# A nanobody against a Lactococcus PTS transporter EIIB component

The binder covers a mostly helical surface of the EIIB component of a Lactococcus PTS system transporter, where hydrophobic side chains lie among polar and charged ones. The structures and binding effects described here are computed estimates that would need confirming by experiment.

Target: MLQIGLFCTTSLSGTILIGLLKEKIKDFEKEIKVMSFPLSEVLMVGKDCDCILLSPQARFNYQKIKKEFSDEKLIMIPAEDFVSDDVSRIAEAIKAKLK

Starting nanobody: QVQLVESGGGLVQAGGSLRLSCAASGLTYIIVVMGWFRQAPGKEREFVAAITRGGSTVYADSVKGRFTISRDNSKNTQYLQMNSLKPEDTAVYYCAAEEVDYSRDGYLTIYWGQGTQVTVSS

Computed backbone of the complex, before any changes:
Amino acid sequence: MLQIGLFCTTSLSGTILIGLLKEKIKDFEKEIKVMSFPLSEVLMVGKDCDCILLSPQARFNYQKIKKEFSDEKLIMIPAEDFVSDDVSRIAEAIKAKLK
Amino acid sequence: QVQLVESGGGLVQAGGSLRLSCAASGLTYIIVVMGWFRQAPGKEREFVAAITRGGSTVYADSVKGRFTISRDNSKNTQYLQMNSLKPEDTAVYYCAAEEVDYSRDGYLTIYWGQGTQVTVSS
């Protein structure tokens, strides 16, 4: 089972994104778990994630986060994609990181 | 100044229906997501439903199949149709809306209404 963590402030957009992503990646080769966490928990909870999704607000802390995790785990979500009905670009980025 | 005004709450018997409305005014930018949270006495506020500007929806598992969220983008208004109500649906229902500020690198601001009481009697 692969763990994907979305690290964001509490938001309606984050909740929608999790729902849409789960549907978009449900056919991936391995079983995937997608959960959201507060951005403040990224340095602890991110250690247990196979892929770390960062909301646009994480940009201000990105260099600190990058010191703790490989670029191979990290996806910084652009604001346009974070609030979009179409999660295809995020889903493809996830699949690329998990291959 | 952004304001969210809820209406439609009240007292209803189990199995009944209510329709909540929430209108947003004073917007500076575009509302990208609207939704509802609820808080029962002694419990934390919990997510109920959300809808994007494009019409995509997400529901809490506890309300799927019974509640339907919709929005009218021209009026910046969302609606929550609540059917087959149960006593455990009793809570203060809070309207929420998120604005995105692209001039601040996509900063999200969430706004809350004052809440409307829904009481479901057995």

Numbering runs sequentially along each chain, not by an antibody scheme. Every change is made to the nanobody, and each design is compared with the best so far, called the working design.

## S56Y, E98Y and D105W

The binder's Glu98, in CDR3, hydrogen-bonds to the target's Ser13 side chain and the backbone of Leu12 and Ser13. Its Asp105 forms a salt bridge with Arg59, while Ser56 in CDR2 grazes Ile16, Leu20 and Asp85. With all three made aromatic, predicted affinity is greatly lowered. No reliable pose emerges. Losing the Glu98 carboxylate may matter, but added bulk elsewhere could too.

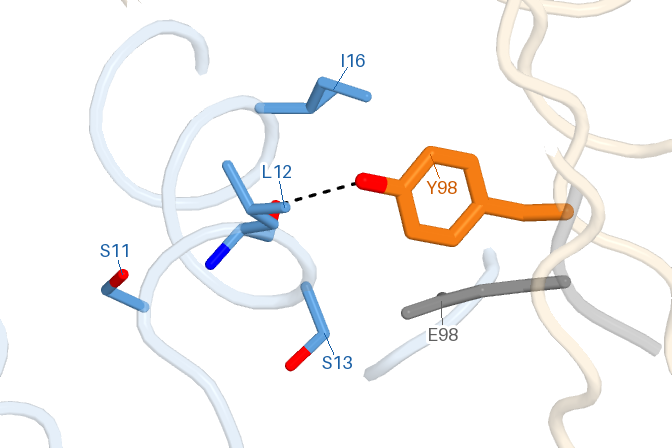
E98Y beside the target's Ser11, Leu12, Ser13 and Ile16, with the old side chain gray, the new one orange and target residues blue. These views use one predicted model apiece and draw its polar contacts as dashes; the text follows the consensus of the predictions, so the two can differ.

## S56K, E98R, G106L and L108S

Besides Ser56 and Glu98, this design changes two CDR3 residues: Gly106, near the target's Ala79, and Leu108, which rests on Phe82. The variant is expected to lose affinity, and its placement is uncertain. Arginine cannot accept hydrogen bonds from backbone amides as glutamate can, and serine offers Phe82 little hydrophobic surface.

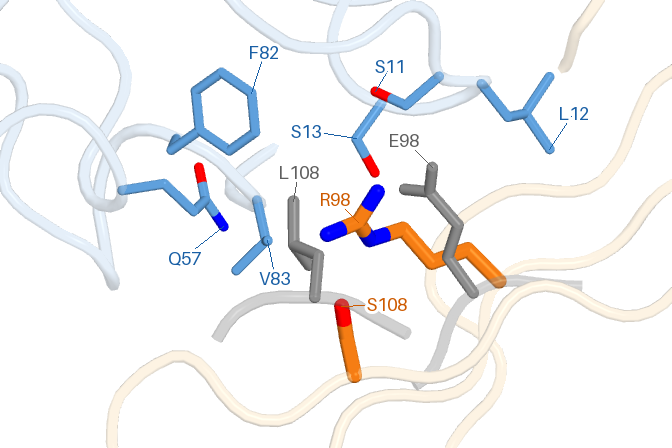
E98R and L108S with the target's Leu12, Ser13, Gln57 and Phe82.

## A50I, I51M, E98Y and Y102F

In CDR2, Ala50 sits against the target's Ile16 and Ile51 skims it. In CDR3, Glu98 holds Leu12 and Ser13, and Tyr102 brushes Ala79, Glu80 and Val83. According to the prediction, this variant binds far worse, without a dependable pose. Replacing Glu98 is again a suspect, though never tested alone.

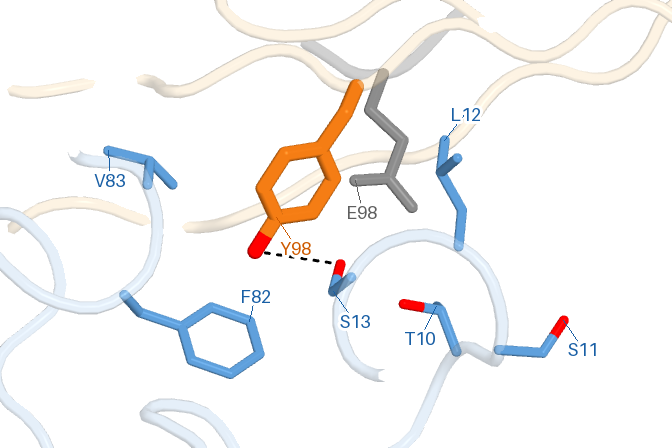
E98Y with the target's Ser11, Leu12, Ser13 and Phe82.

## V33A

Val33, in CDR1, lies against the target's Leu12 and Ile16. With alanine here, the modelled complex binds more tightly, and this becomes the working design. Ala33 keeps only the Leu12 contact, and the binder's Gly54 loses a backbone hydrogen bond to Asp85. These losses do not explain the gain; perhaps the branched valine crowds the target.

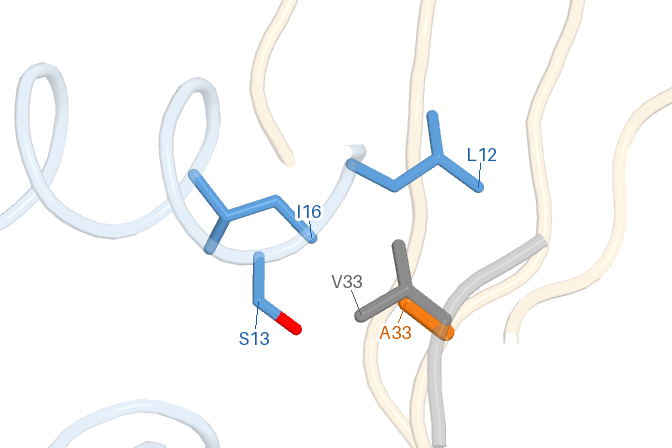
V33A with the target's Leu12, Ser13 and Ile16.

## T52S

Thr52, in CDR2, touches the target's Ile16 and Asp85 and hydrogen-bonds to the latter. Serine renders the binder stickier in the model and is carried forward. Ser52 keeps the hydrogen bond and the Ile16 contact, while the binder's Ser56 now meets Leu20. Dropping a methyl group may let the loop settle closer.

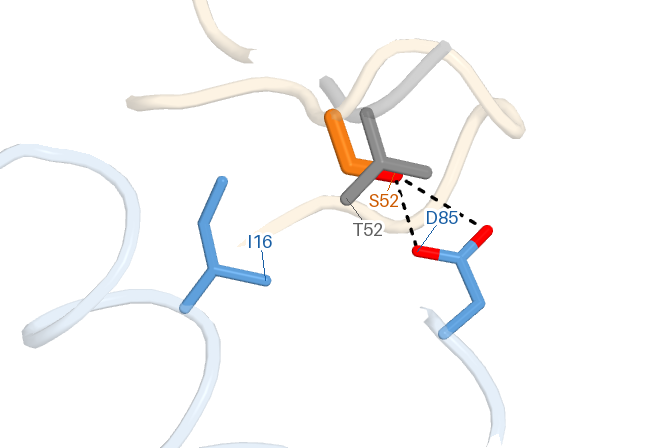
T52S with the target's Ile16 and Asp85.

## A50T, S52D and L108P

The binder's Ala50 and Ser52 both touch Ile16, Ser52 bonds to Asp85, and Leu108 covers Phe82. With these replaced, computed affinity falls sharply and no convincing pose remains. Asp52 would face the like charge of the target's Asp85, and proline may distort CDR3.

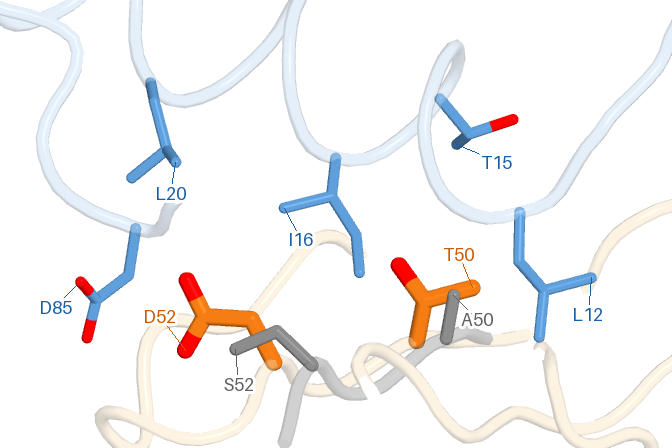
S52D and A50T with the target's Leu12, Ile16 and Asp85.

## S52D, G55P, V58L and I110V

In CDR2, Ser52 bonds to the target's Asp85, Gly55 lies near it, and Val58 touches Ile16. Ile110, in CDR3, rests on Leu12. This variant is expected to lose much of its affinity, and cannot be placed with confidence. Charge repulsion at position 52 is again plausible, as is strain from putting proline in place of a flexible glycine.

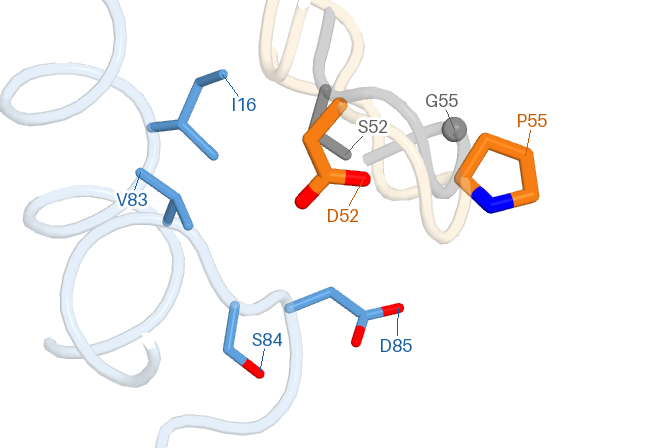
S52D and G55P with the target's Ile16, Val83 and Asp85.

## A33K, G54D, V58K and Y102R

The binder's Ala33 and Val58 contact Leu12 and Ile16 respectively, while Gly54 skims Asp85 and Tyr102 skims Glu80 and Val83. The prediction has this variant binding far worse, with no trustworthy pose. Lysine probably fits poorly where alanine outperforms valine, and Asp54 may repel the target's Asp85.

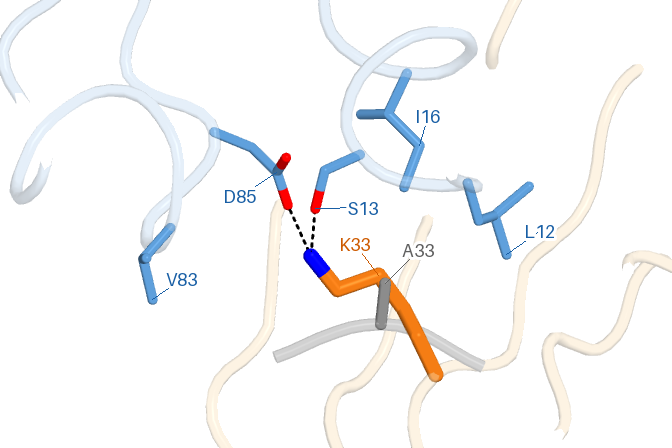
A33K with the target's Leu12, Ser13 and Ile16.

## V58W, A96V and A97G

Val58 touches the target's Ile16, and Ala96 and Ala97, at the base of CDR3, graze Leu12. The modelled complex binds less tightly. Trp58 reaches Ile16 and Leu20, Val96 meets Leu12, and Gly97 has no lasting contact. The framework's Phe37 and Phe47 gain contacts, but Ser52 slips off Ile16, Ser56 leaves Leu20, and the Asp105 salt bridge breaks. The larger side chains may shift the whole binder.

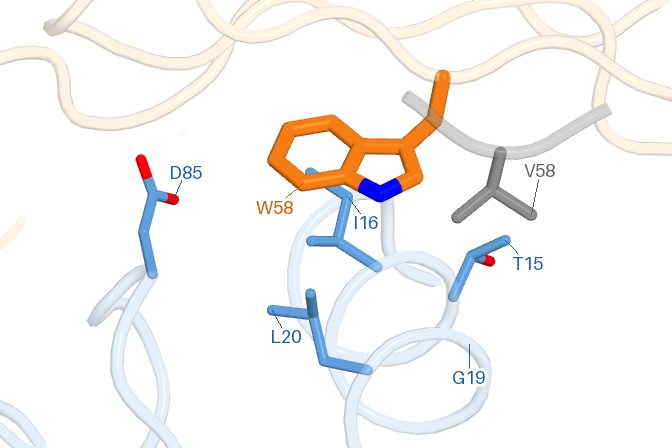
V58W with the target's Thr15, Ile16, Gly19 and Leu20.

## I110L

Ile110 lies against the target's Leu12. Leucine leaves the binder about as sticky as before in the model, and the working design stands. Leu110 touches Thr10 as well as Leu12, so either isomer seems to serve.

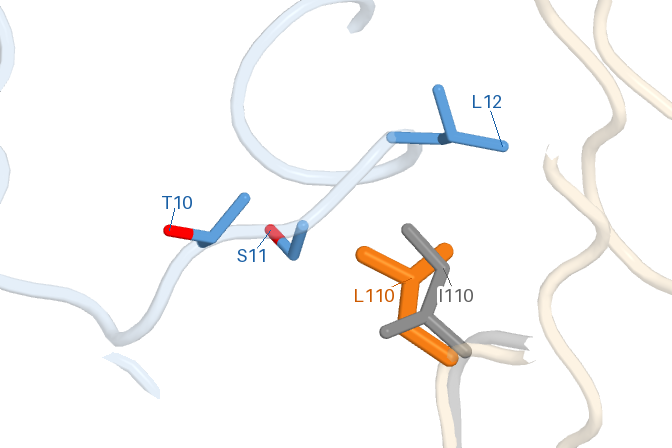
I110L with the target's Thr10, Ser11 and Leu12.

## G35L, S56Y, R104F and I110L

The binder's Ser56 now touches Leu20 and hydrogen-bonds to Asp85. Gly35 in CDR1 grazes Leu12, Arg104 in CDR3 grazes Arg59, and Ile110 rests on Leu12. Predicted affinity is greatly lowered, and the pose is unresolved. Since I110L alone is tolerated, suspicion falls on the others, particularly the bulk added at positions 35 and 56.

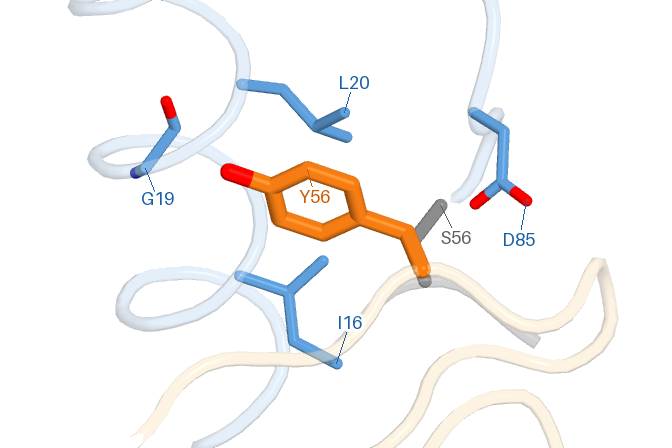
S56Y with the target's Ile16, Leu20 and Asp85.

## G35I, A50S, G54R and R104K

The binder's Ala50 contacts Ile16, while Gly35, Gly54 and Arg104 lightly touch Leu12, Asp85 and Arg59 respectively. The variant is expected to suffer a large loss of affinity, and no firm pose is found. As in the previous design, a side chain at position 35 may take space the target's Leu12 needs.

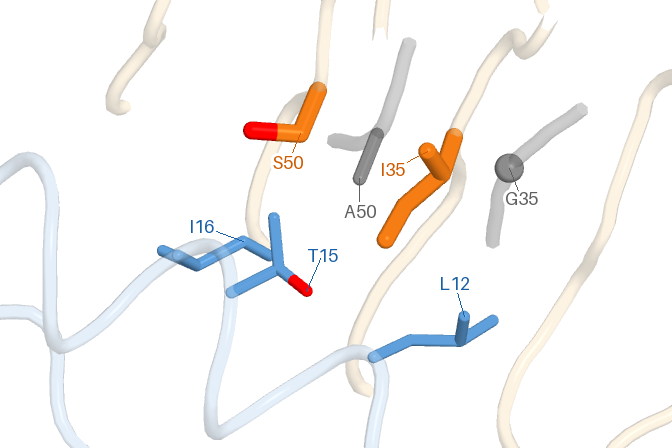
G35I and A50S with the target's Leu12, Thr15 and Ile16.

## Y102F

Tyr102 makes only glancing contact with the target's Glu80 and Val83. According to the prediction, the variant binds much like the working design, which is retained. Phe102 settles against Ala79 and Glu80, suggesting that the hydroxyl is dispensable.

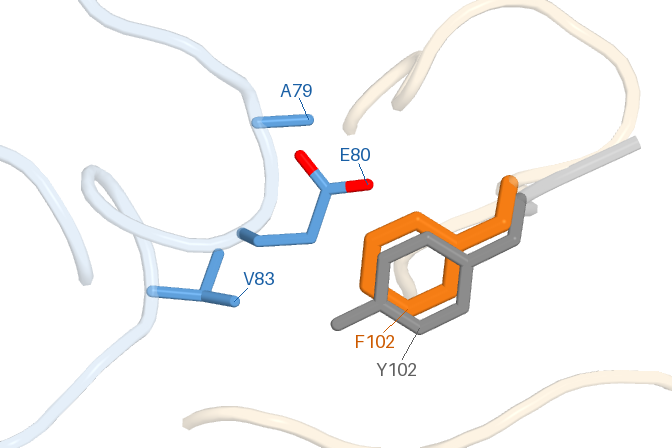
Y102F with the target's Ala79, Glu80 and Val83.

## D105G

Asp105 lies against the target's Arg59 in a salt bridge. With glycine, the modelled complex binds about as tightly, and the working design stays. Gly105 merely brushes Pro56, Arg59 and Ala79. The salt bridge apparently contributes little, as is common when water competes for both charges.

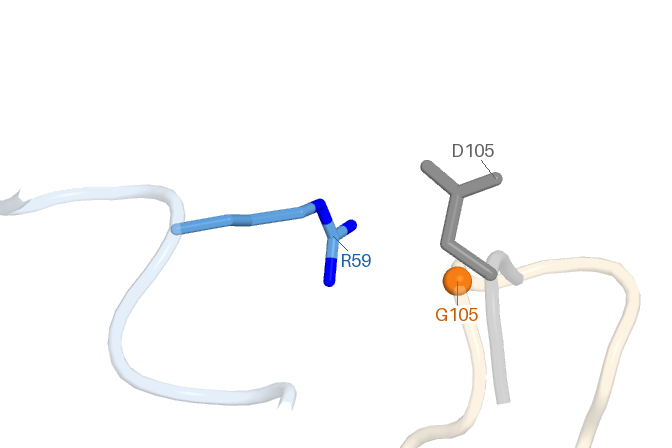
D105G with the target's Arg59.

## D105R

This change reverses the charge of the same Asp105, the partner of Arg59. The binder is computed to be no more or less sticky, so the change is not adopted. Arg105 touches the target's Arg59 and makes a backbone hydrogen bond to it despite their like charges. Charge seems unimportant at this position.

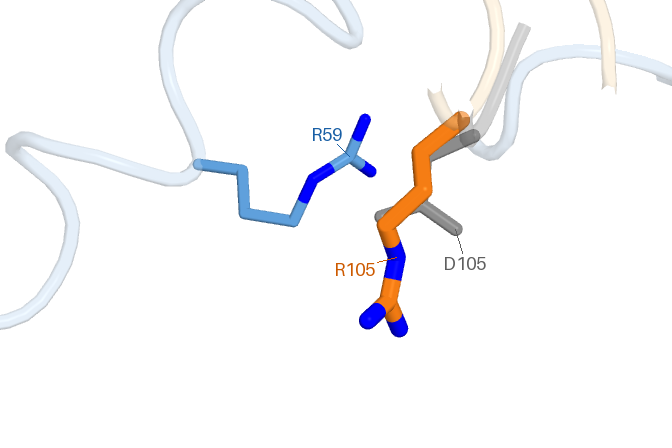
D105R with the target's Arg59.

## Y102F, D105G and I110L

Consider these changes together, with Tyr102 skimming the target's Glu80 and Val83, Asp105 paired with Arg59, and Ile110 on Leu12. Predicted affinity is raised, and all three enter the working design. Phe102 and Leu110 repeat the contacts they make singly, and the Gly105 backbone hydrogen-bonds to Arg59. The binder's Leu108 also gains contact with Pro56 and a backbone hydrogen bond to Gln57. Changes that are neutral alone may jointly let CDR3 fit better.

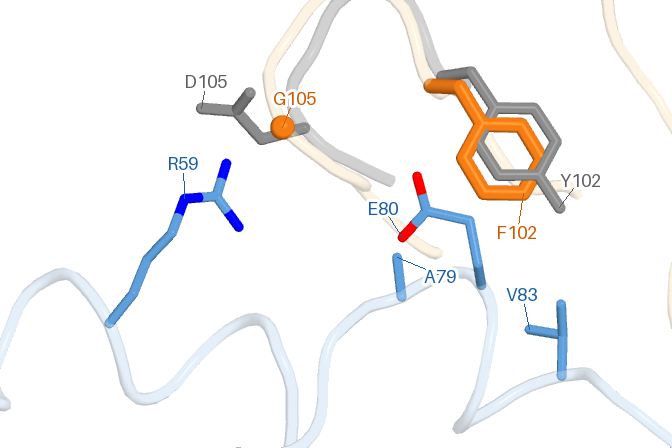
D105G and Y102F with the target's Arg59, Ala79, Glu80 and Val83.

## V32M, M34R, G55Y and F102H

In CDR1, Val32 touches the target's Val83 and Met34 grazes Leu12. Gly55 skims Asp85, and Phe102 rests on Ala79 and Glu80. This variant is expected to lose affinity. The first three positions keep their contacts and Val58 gains one with Gly19, but His102 has no lasting partner, Gly105 loses its bond to Arg59, and Leu108 leaves Pro56. A loosened CDR3 may be responsible, although Arg34 could also disturb the nanobody's core.

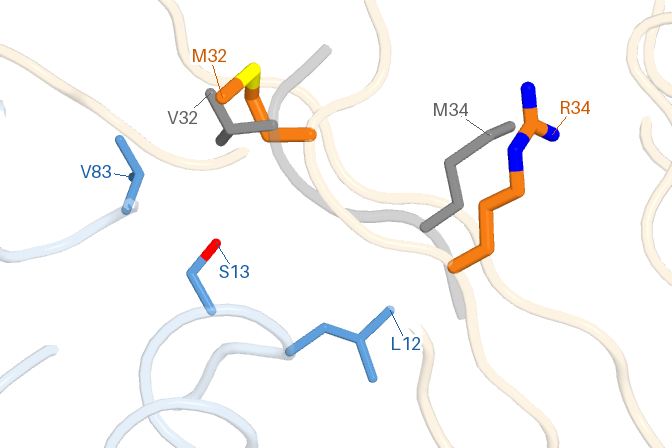
V32M and M34R with the target's Leu12, Ser13 and Val83.

## Y29F, I31V, V58E and Y107H

Tyr29 and Ile31, in CDR1, have no stable contact with the target. Val58 touches Ile16, and Tyr107 in CDR3 brushes Arg59. According to the prediction, the variant binds better, and it becomes the working design. Glu58 spans the target's Thr15 and Ile16, while the other changed positions stay peripheral. The binder's Ala50 now reaches Leu12, and Glu98 adds a hydrogen bond to Ser11. Glutamate's longer chain may help, but no change is isolated.

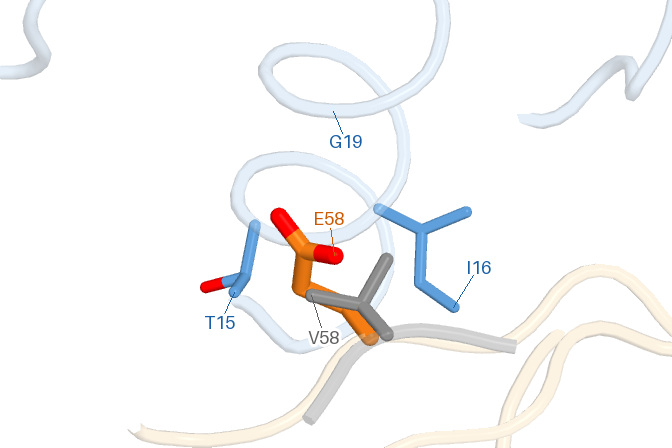
V58E with the target's Thr15, Ile16 and Gly19.

## The resulting nanobody

The best design overall carries Y29F, I31V, V33A, T52S, V58E, Y102F, D105G, Y107H and I110L. It is predicted to bind far better than the starting nanobody, with a confidently modelled interface.

Final sequence: QVQLVESGGGLVQAGGSLRLSCAASGLTFIVVAMGWFRQAPGKEREFVAAISRGGSTEYADSVKGRFTISRDNSKNTQYLQMNSLKPEDTAVYYCAAEEVDFSRGGHLTLYWGQGTQVTVSS

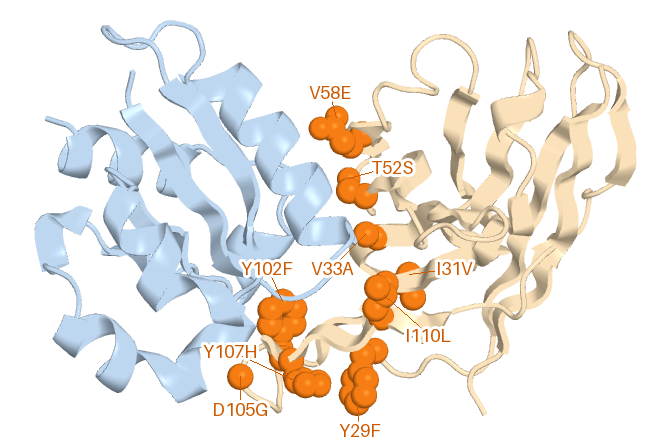
The final complex, with the target pale blue, the binder pale orange and side chains that differ from the start as orange spheres.

## What this target wants

The predictions favor a close, uncrowded fit around the target's Leu12 and Ile16. The binder supplies it with small residues at 33, 35 and 50, flanked by Phe37 and Leu110, with Phe47 and Glu58 on Thr15. They also favor keeping Glu98 to hydrogen-bond with the target's Ser11, Leu12 and Ser13, and serines at 52 and 56 to bond with Asp85.

Nearby, hydrophobic binder residues cover the remaining surface: Val32 on Val83, Phe102 on Ala79 and Glu80, and Leu108 on Phe82. A salt bridge to Arg59 appears optional, and glycine at 105 does well alongside Phe102 and Leu110.

The predictions disfavor acidic residues facing Asp85, bulk at binder positions 33, 35 and 56, and replacement of Glu98. Most of these cautions are inferred from designs with several changes, so they are less certain than the modelled gains from the single trims V33A and T52S.